Designing a nanobody against an IS110 family transposase

The target is an IS110 family transposase from Pseudomonas sp. FP603, possibly a single domain of it: MFSCAGIDVSKDSLEVWINSQGIGASFPNSASGFPVLIDWLKGFEVTRVLLEATGGYERGPMKVLQRGGFDVLRINPRRKILPRQWVIALKQTR

The starting binder is a nanobody (VHH), numbered sequentially along its chain: QVQLQESGGGLVQAGESLRLSCAASGGTSSIKSMGWFRQAPGKEREFVASILIDLEVIYAMDFVKGRFTISRDNSKNTLYLQMNSLKPEDTAVYYCAARLTSSSSYREDAFDYWGQGTQVTVSS

Folding the sequences together gives this model.
């Protein structure tokens, strides 16, 4: 179980990266985008999601991901680490 | 039957930009996804980016993040690839591809229709 995703949360969009595949995607931060995001992550057998807490915009996606069965880790914004770098760093510490 | 025609390729210097276009015609209402692949000399064709048309979900490989932007003009059934900060390793034939399903697969065998390709050459 080594598939992780990083999410950079904005008001209107979720920028998502899956390090094991070298691929990313941009989804609407909305009820219409969440099912597509979840299906995409499950297609890569992602189990852990790292996301940055930003102005409350993370609450919707965080709730949906947790209910979708993902292990969701909230990243402290003041660390200034890009989501893609978070995933790479975690993979290297395995 | 869907037909795809790429344009906008050419010879540019490193650091410059190019915008590729892909005009789709013939049965275009059935297209669910469009994307770009590229093939460098002696290499396998590789996925670059694609867009799921109805929600504008964008999928992209890591190597193009921050430099390439995929977009689409619904009124013209035209897919674009804006390529900035071009490097010699971006030299390749760029192919437009289309899919009739909403699959998120980035494998080339998951795409149903292909253009003829447009050459991009980036000199140092």
């Amino acid at each position: 179980m080594f598939s992780c995703a990083g999410i950079d949360v904005s008001k209107d969009s979720l920028e998502v990266w899956i390090n094991s595949q070298g691929i990313g995607a941009s989804f609407p931060n909305s009820a219409s985008g969440f099912p597509v995001l979840i299906d995409w992550l499950k297609g890569f057998e992602v189990t852990r999601v790292l996301l940055e807490a930003t102005g409350g915009y993370e609450r919707g996606p965080m709730k949906v991901l947790q209910r979708g069965g993902f292990d969701v880790l909230r990243i402290n914004p003041r660390r200034k680490i890009l989501p893609r770098q978070w995933v790479i760093a975690l993979k290297q510490t395995r | 039957q869907v037909q795809l025609q790429e344009s906008g390729g050419g010879l540019v210097q490193a650091g410059e930009s190019l915008r590729l276009s892909c005009a789709a015609s013939g049965g275009t209402s059935s297209i669910k996804s469009m994307g770009w692949f590229r093939q460098a000399p002696g290499k396998e064709r590789e996925f670059v980016a694609s867009i799921l048309i109805d929600l504008e979900v964008i999928y992209a490989m890591d190597f193009v993040k921050g430099r390439f932007t995929i977009s689409r003009d619904n009124s013209k059934n035209t897919l674009y690839l804006q390529m900035n900060s071009l490097k010699p390793e971006d030299t390749a034939v760029y192919y437009c591809a289309a899919r009739l399903t909403s699959s998120s697969s980035y494998r080339e065998d998951a795409f149903d229709y292909w253009g003829q390709g447009t050459q991009v050459t980036v000199s140092s």

All structures here are computed, and every verdict on binding comes from a predicted interface, not a measurement.

1. The first candidate substitutes Tyr59Val in the binder's CDR2, and computed binding goes down. In the starting design, which serves as the reference, Tyr59 lies against Ala25 and Phe27 on a target strand and Trp40 on a target helix. With valine, the model cannot place the binder with confidence. Losing a broad aromatic ring plausibly leaves too little contact in this setting, and the reference stands.

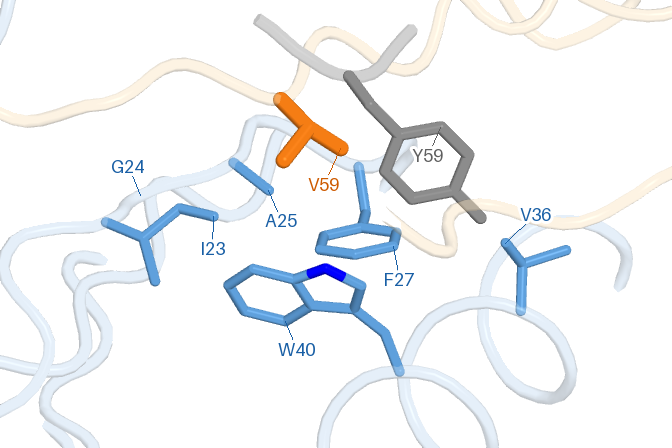
Tyr59Val near target Ala25, Phe27 and Trp40, with the old side chain in gray, the new one in orange and target residues in blue. In every panel, a dashed line is a polar contact in that particular model; some don't hold up in repeat predictions, and the text doesn't count them.

2. Ser105Met + Tyr106Pro, both in CDR3, is predicted to boost binding. Ser105 has no lasting contact with the target, whereas methionine reaches Trp40, Gly43 and Phe44 on the helix. A flexible nonpolar chain suits a surface where a glycine leaves room beside two aromatic rings. Pro106 gives up tyrosine's hydrogen bond to target Gln21 but still rests against Ile23 and Phe44, and binder Ser104 gains a backbone hydrogen bond to Trp40. Added packing and a stiffer loop could both contribute. The pair is carried forward as the new reference.

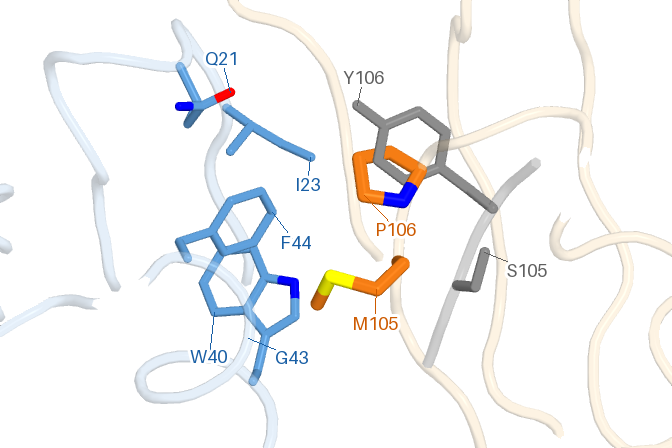
Ser105Met + Tyr106Pro beside target Gln21, Ile23, Trp40, Gly43 and Phe44.

3. With Glu56Gly + Met105Ser, the candidate scores far below the reference and has no reliable docked position. Glu56 in CDR2 makes no consistent target contact, while Met105 covers target Trp40, Gly43 and Phe44. Shortening methionine to a small polar serine is the more evident cost, although the glycine's effect cannot be separated from it. Neither substitution is kept.

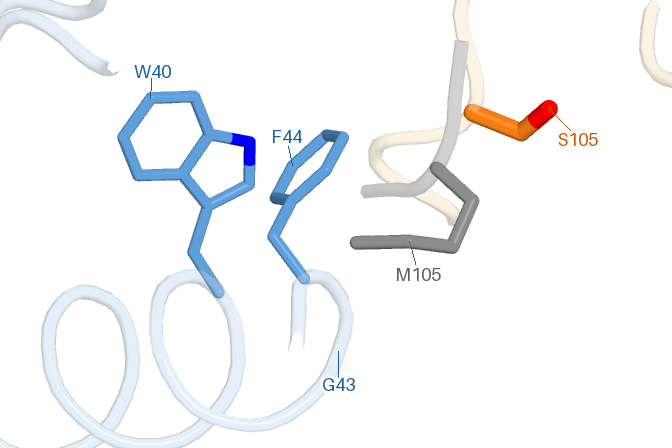
Met105Ser with target Trp40, Gly43 and Phe44.

4. Ser104Ala in CDR3 makes the binder much less likely to bind, by the model. The reference serine sits against target Trp40 and forms a backbone hydrogen bond to it; the alanine variant yields no dependable complex. Alanine removes only a hydroxyl, so the contacts do not fully explain so large a loss. Serine may help the loop hold its shape, and it stays.

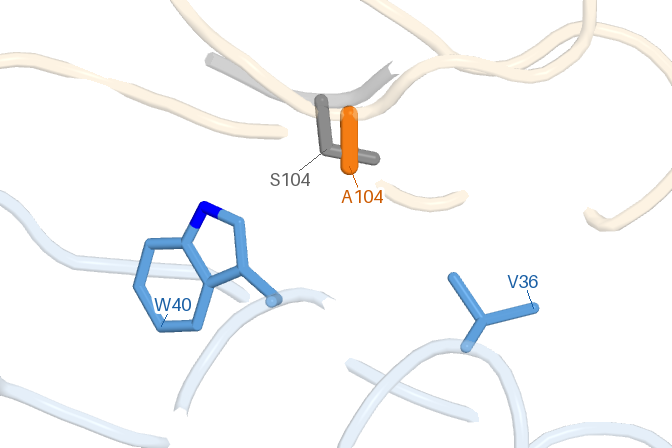
Ser104Ala near target Val36 and Trp40.

5. For Leu52Gly + Ile58Asp in CDR2, computed binding falls sharply. Leu52 packs against Val36 on the target helix, and Ile58 only grazes the strand at Gly24, Ala25 and Ser26. The model finds no convincing arrangement for the variant. Glycine removes a nonpolar contact and loosens the backbone, while aspartate adds a charge and favors strand geometry less than isoleucine does. Either could be responsible, and both are discarded.

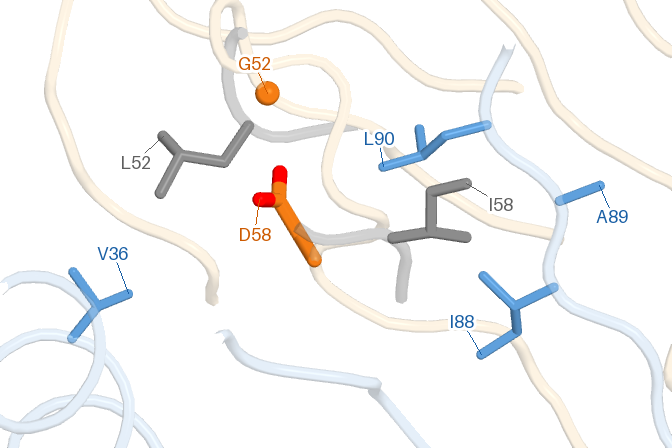
Leu52Gly + Ile58Asp laid onto the earlier design's pose, with target Val36, Ile88, Ala89 and Leu90.

6. The single CDR2 substitution Leu55Phe is far inferior by the score. Leu55 touches target Ser32, in a loop, and Val36, in the adjoining helix. Phenylalanine is also nonpolar, yet the binder's placement becomes uncertain. A larger, rigid ring probably fits this spot less well than leucine's branched chain. The reference is unchanged.

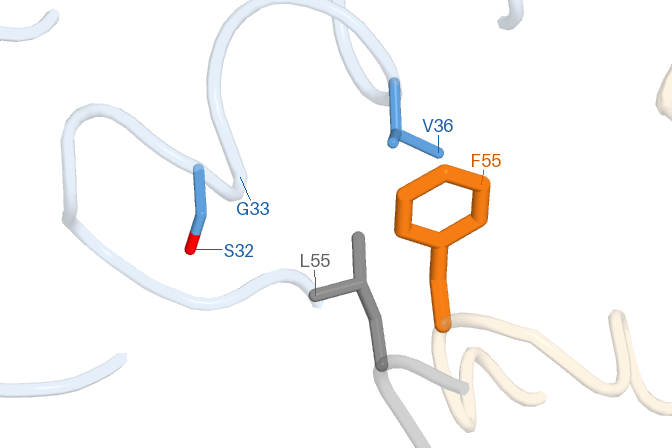
Leu55Phe beside target Ser32, Gly33 and Val36.

7. Glu56Gly + Tyr59Val, both in CDR2, scores above the reference. Gly56 brushes target Ser26, where glutamate had no regular contact. Val59 keeps tyrosine's contacts with target Ala25 and Trp40 but exchanges Phe27 for Ile23. Binder Ser104 stops packing against Trp40, though its hydrogen bond remains. Valine lowered predicted binding in candidate 1, so its value appears to depend on context: the remodelled CDR3, the flexibility of Gly56 or both may let a compact side chain settle between strand and helix. This candidate becomes the reference.

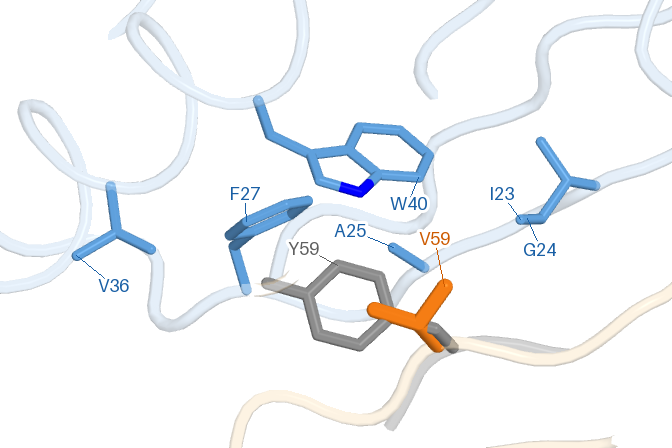
Tyr59Val among target Ile23, Ala25, Phe27 and Trp40.

8. Leu52Arg in CDR2 leaves computed binding essentially level. In the current reference, Leu52 makes only glancing contact with target Val36, and arginine does the same. A new contact between binder Thr69 and target Ala89 brings no evident benefit. Position 52 seems peripheral enough to accept a long, charged side chain, but with no gain, leucine is retained.

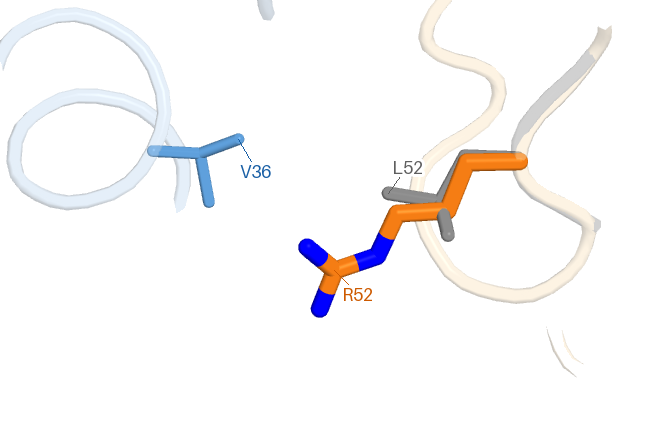
Leu52Arg near target Val36, with the old binder laid onto the new pose.

9. Combining Leu52Ile in CDR2 with Ser104Pro in CDR3 is predicted to diminish binding. Isoleucine skims target Val36 just as leucine does. Pro104 preserves the backbone hydrogen bond to target Trp40 and adds packing against Val36 and Trp40, while binder Leu55 also gains contact with Val36. The contacts therefore do not account for the decline. Proline may constrain the loop unfavorably, or isoleucine may fit CDR2 less well. The pair is set aside.

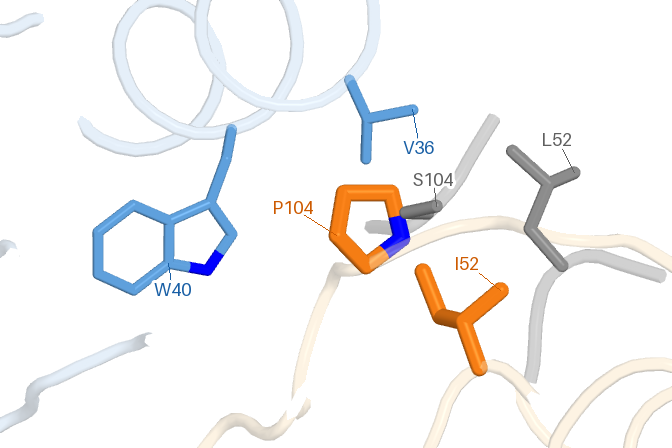
Leu52Ile + Ser104Pro with target Val36 and Trp40.

10. Val57Leu + Pro106Val, in CDR2 and CDR3 respectively, scores well below the reference, by a wide margin. Val57 rests on target Phe27, and Pro106 on Ile23 and Phe44. Both replacements are nonpolar, yet no trustworthy pose emerges. Leucine's extra length may crowd the strand, and valine lacks proline's restraint on the backbone. The blame cannot be divided, and neither substitution goes forward.

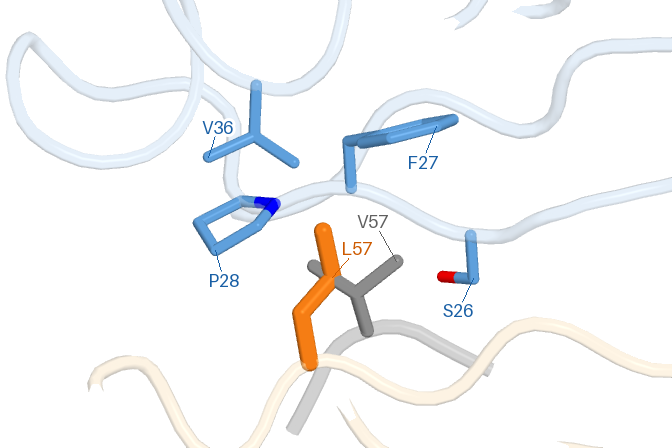
Val57Leu near target Ser26, Phe27, Pro28 and Val36.

11. Computed binding drops steeply with Val57Ser + Val59Leu in CDR2. Ser57 trades valine's packing on target Phe27 for a hydrogen bond to the backbone of Ser26. Leu59 still meets target Ala25 and Trp40 but loses Ile23. The binder shifts, bringing its Leu55 against target Pro28 and Val36 and breaking the bond from its Ser104 to Trp40. The new contacts apparently fail to replace the close fit of the two valines, which remain in the reference.

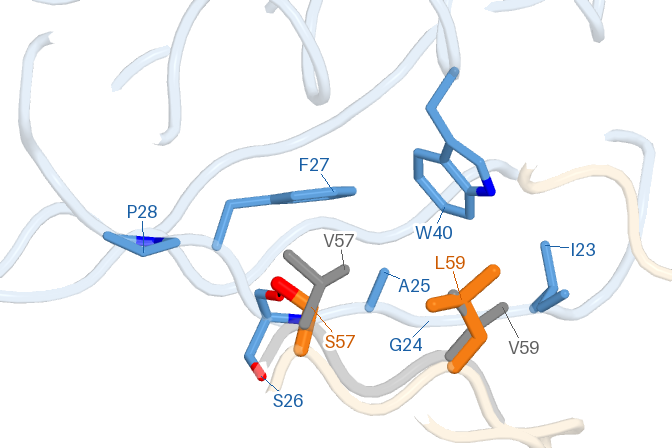
Val57Ser + Val59Leu along target Ile23 to Pro28, with Trp40.

12. Val59Leu + Ser104Thr, spanning CDR2 and CDR3, is also far less likely to bind, by the model. Leu59 retains only target Trp40, losing Ile23 and Ala25. Thr104 leans on Trp40 without serine's backbone hydrogen bond. As the pose moves, binder framework residue Asp62 stops packing on target Gly22 and forms a salt bridge with Arg84. Both Leu59 candidates shift and lose Ile23, which suggests that leucine fits poorly here, although it is never tested alone. The reference holds.

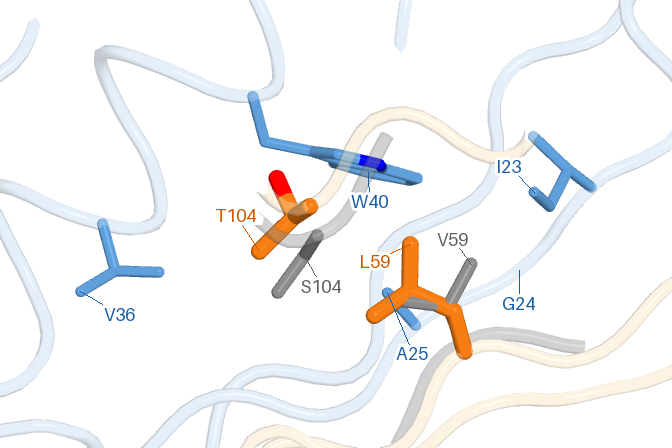
Val59Leu + Ser104Thr with target Ile23, Ala25, Val36 and Trp40.

13. Ala110Glu in CDR3 is superior by the score. Neither alanine nor glutamate keeps up any contact with the target, so direct interactions do not explain the gain. The pose does shift, and the charged side chain may act indirectly through the conformation of the loop. The substitution is carried into the new reference.

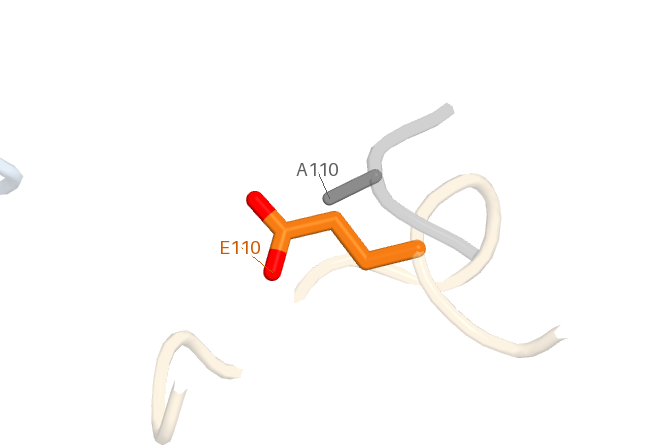
Ala110Glu, with no target residue close enough to be drawn.

14. The CDR2 pair Val57Leu + Val59Trp is predicted to diminish binding greatly. Val57 ordinarily meets target Phe27, while Val59 nestles among Ile23, Ala25 and Trp40. With both enlarged, the model no longer docks the binder confidently. Crowding against the target strand is a reasonable inference, though it cannot be pinned on one residue. Both valines stay.

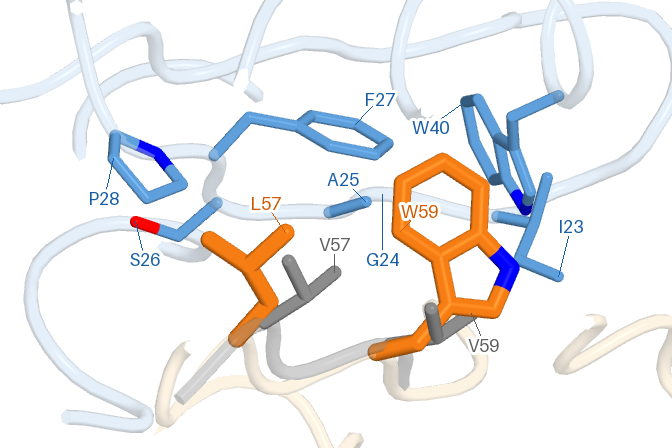
Val57Leu + Val59Trp laid onto the earlier design's pose, with target Ile23, Ala25, Phe27 and Trp40.

15. With Ile53Leu + Val59Tyr in CDR2, computed binding goes down a long way. Neither residue at position 53 has a persistent target contact. Tyr59 recovers its original partners, target Ala25, Phe27 and Trp40, at the expense of Ile23. Together with candidate 7, this is consistent with the remodelled binder preferring valine, but Leu53 could also disturb the loop from within. The pair is not adopted.

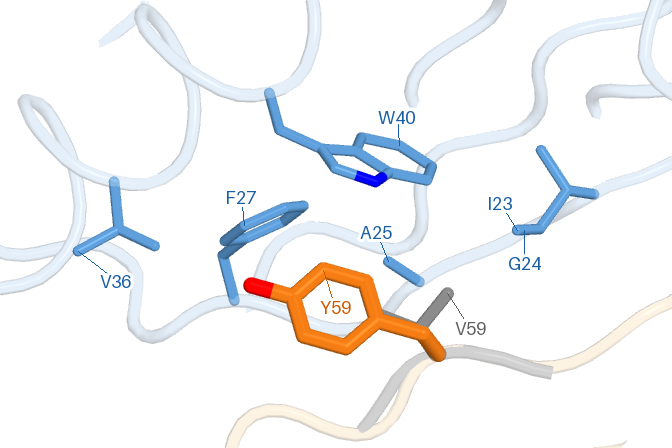
Val59Tyr among target Ile23, Ala25, Phe27 and Trp40.

16. Met105Ser + Glu108Ala in CDR3 scores below the reference. Methionine's packing on target Trp40, Gly43 and Phe44 dwindles to a faint touch of serine on Trp40, and the pose shifts. Position 108 has no stable target contact with either side chain. The result agrees with candidate 3 in suggesting that the helix favors a long nonpolar residue at binder position 105, though both tests include a second substitution. The reference is kept.

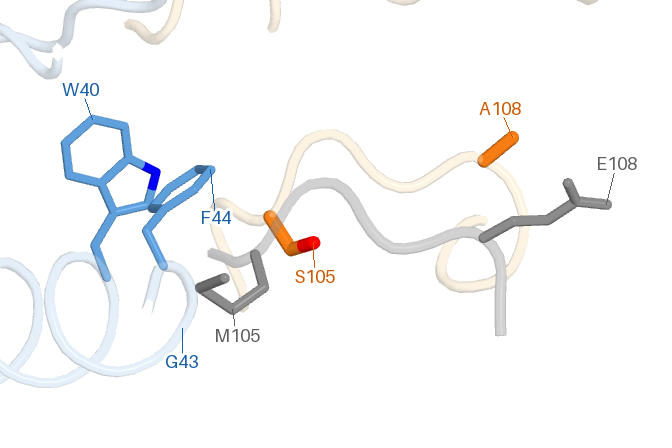
Met105Ser + Glu108Ala, with target Trp40, Gly43 and Phe44.

The best design is candidate 13, which carries Glu56Gly + Tyr59Val + Ser105Met + Tyr106Pro + Ala110Glu. It scores far above the starting nanobody, and its interface is predicted with confidence.

Its sequence is: QVQLQESGGGLVQAGESLRLSCAASGGTSSIKSMGWFRQAPGKEREFVASILIDLGVIVAMDFVKGRFTISRDNSKNTLYLQMNSLKPEDTAVYYCAARLTSSSMPREDEFDYWGQGTQVTVSS

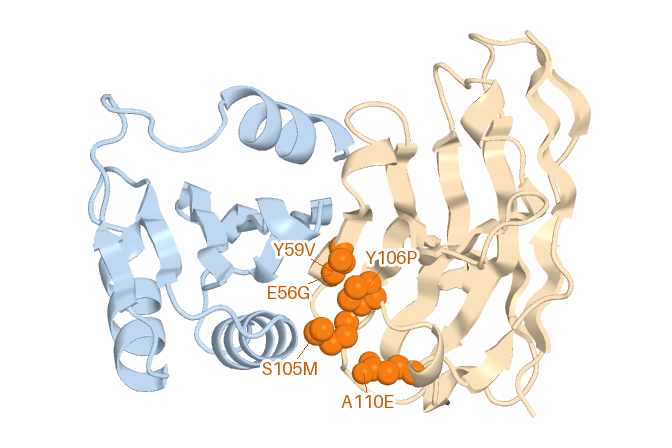
The whole final complex, with the target in pale blue, the binder in pale orange and side chains that differ from the start as orange spheres.

The predictions favor a binder that pairs with the target's strand and covers the neighboring helix with closely fitted nonpolar side chains. Binder Ile58, Ala60 and Asp62 form backbone hydrogen bonds with target Ser26, Gly24 and Gly22. Alongside them, binder Val57 meets target Phe27, Met61 meets Ile23, and Val59 bridges Ile23, Ala25 and Trp40. Compact, branched side chains are favored at 57 and 59, the latter in the company of Gly56 and the remodelled CDR3.

On the helix, the model favors a long nonpolar methionine at binder position 105 against target Trp40, Gly43 and Phe44, with proline at 106 against Ile23 and Phe44. It prefers serine at 104, with its backbone hydrogen bond to Trp40, and leucine at 55 beside target Ser32. Binder position 52, near target Val36, tolerates leucine or arginine, and glutamate at 110 helps without a steady contact.

The clearest substitutions to avoid are alanine at 104 and phenylalanine at 55, each very costly to predicted binding on its own. Paired substitutions also argue, less directly, against enlarging either valine, making 57 polar or shortening Met105. A new hydrogen bond or salt bridge does not rescue computed binding in the candidates that lose this close packing.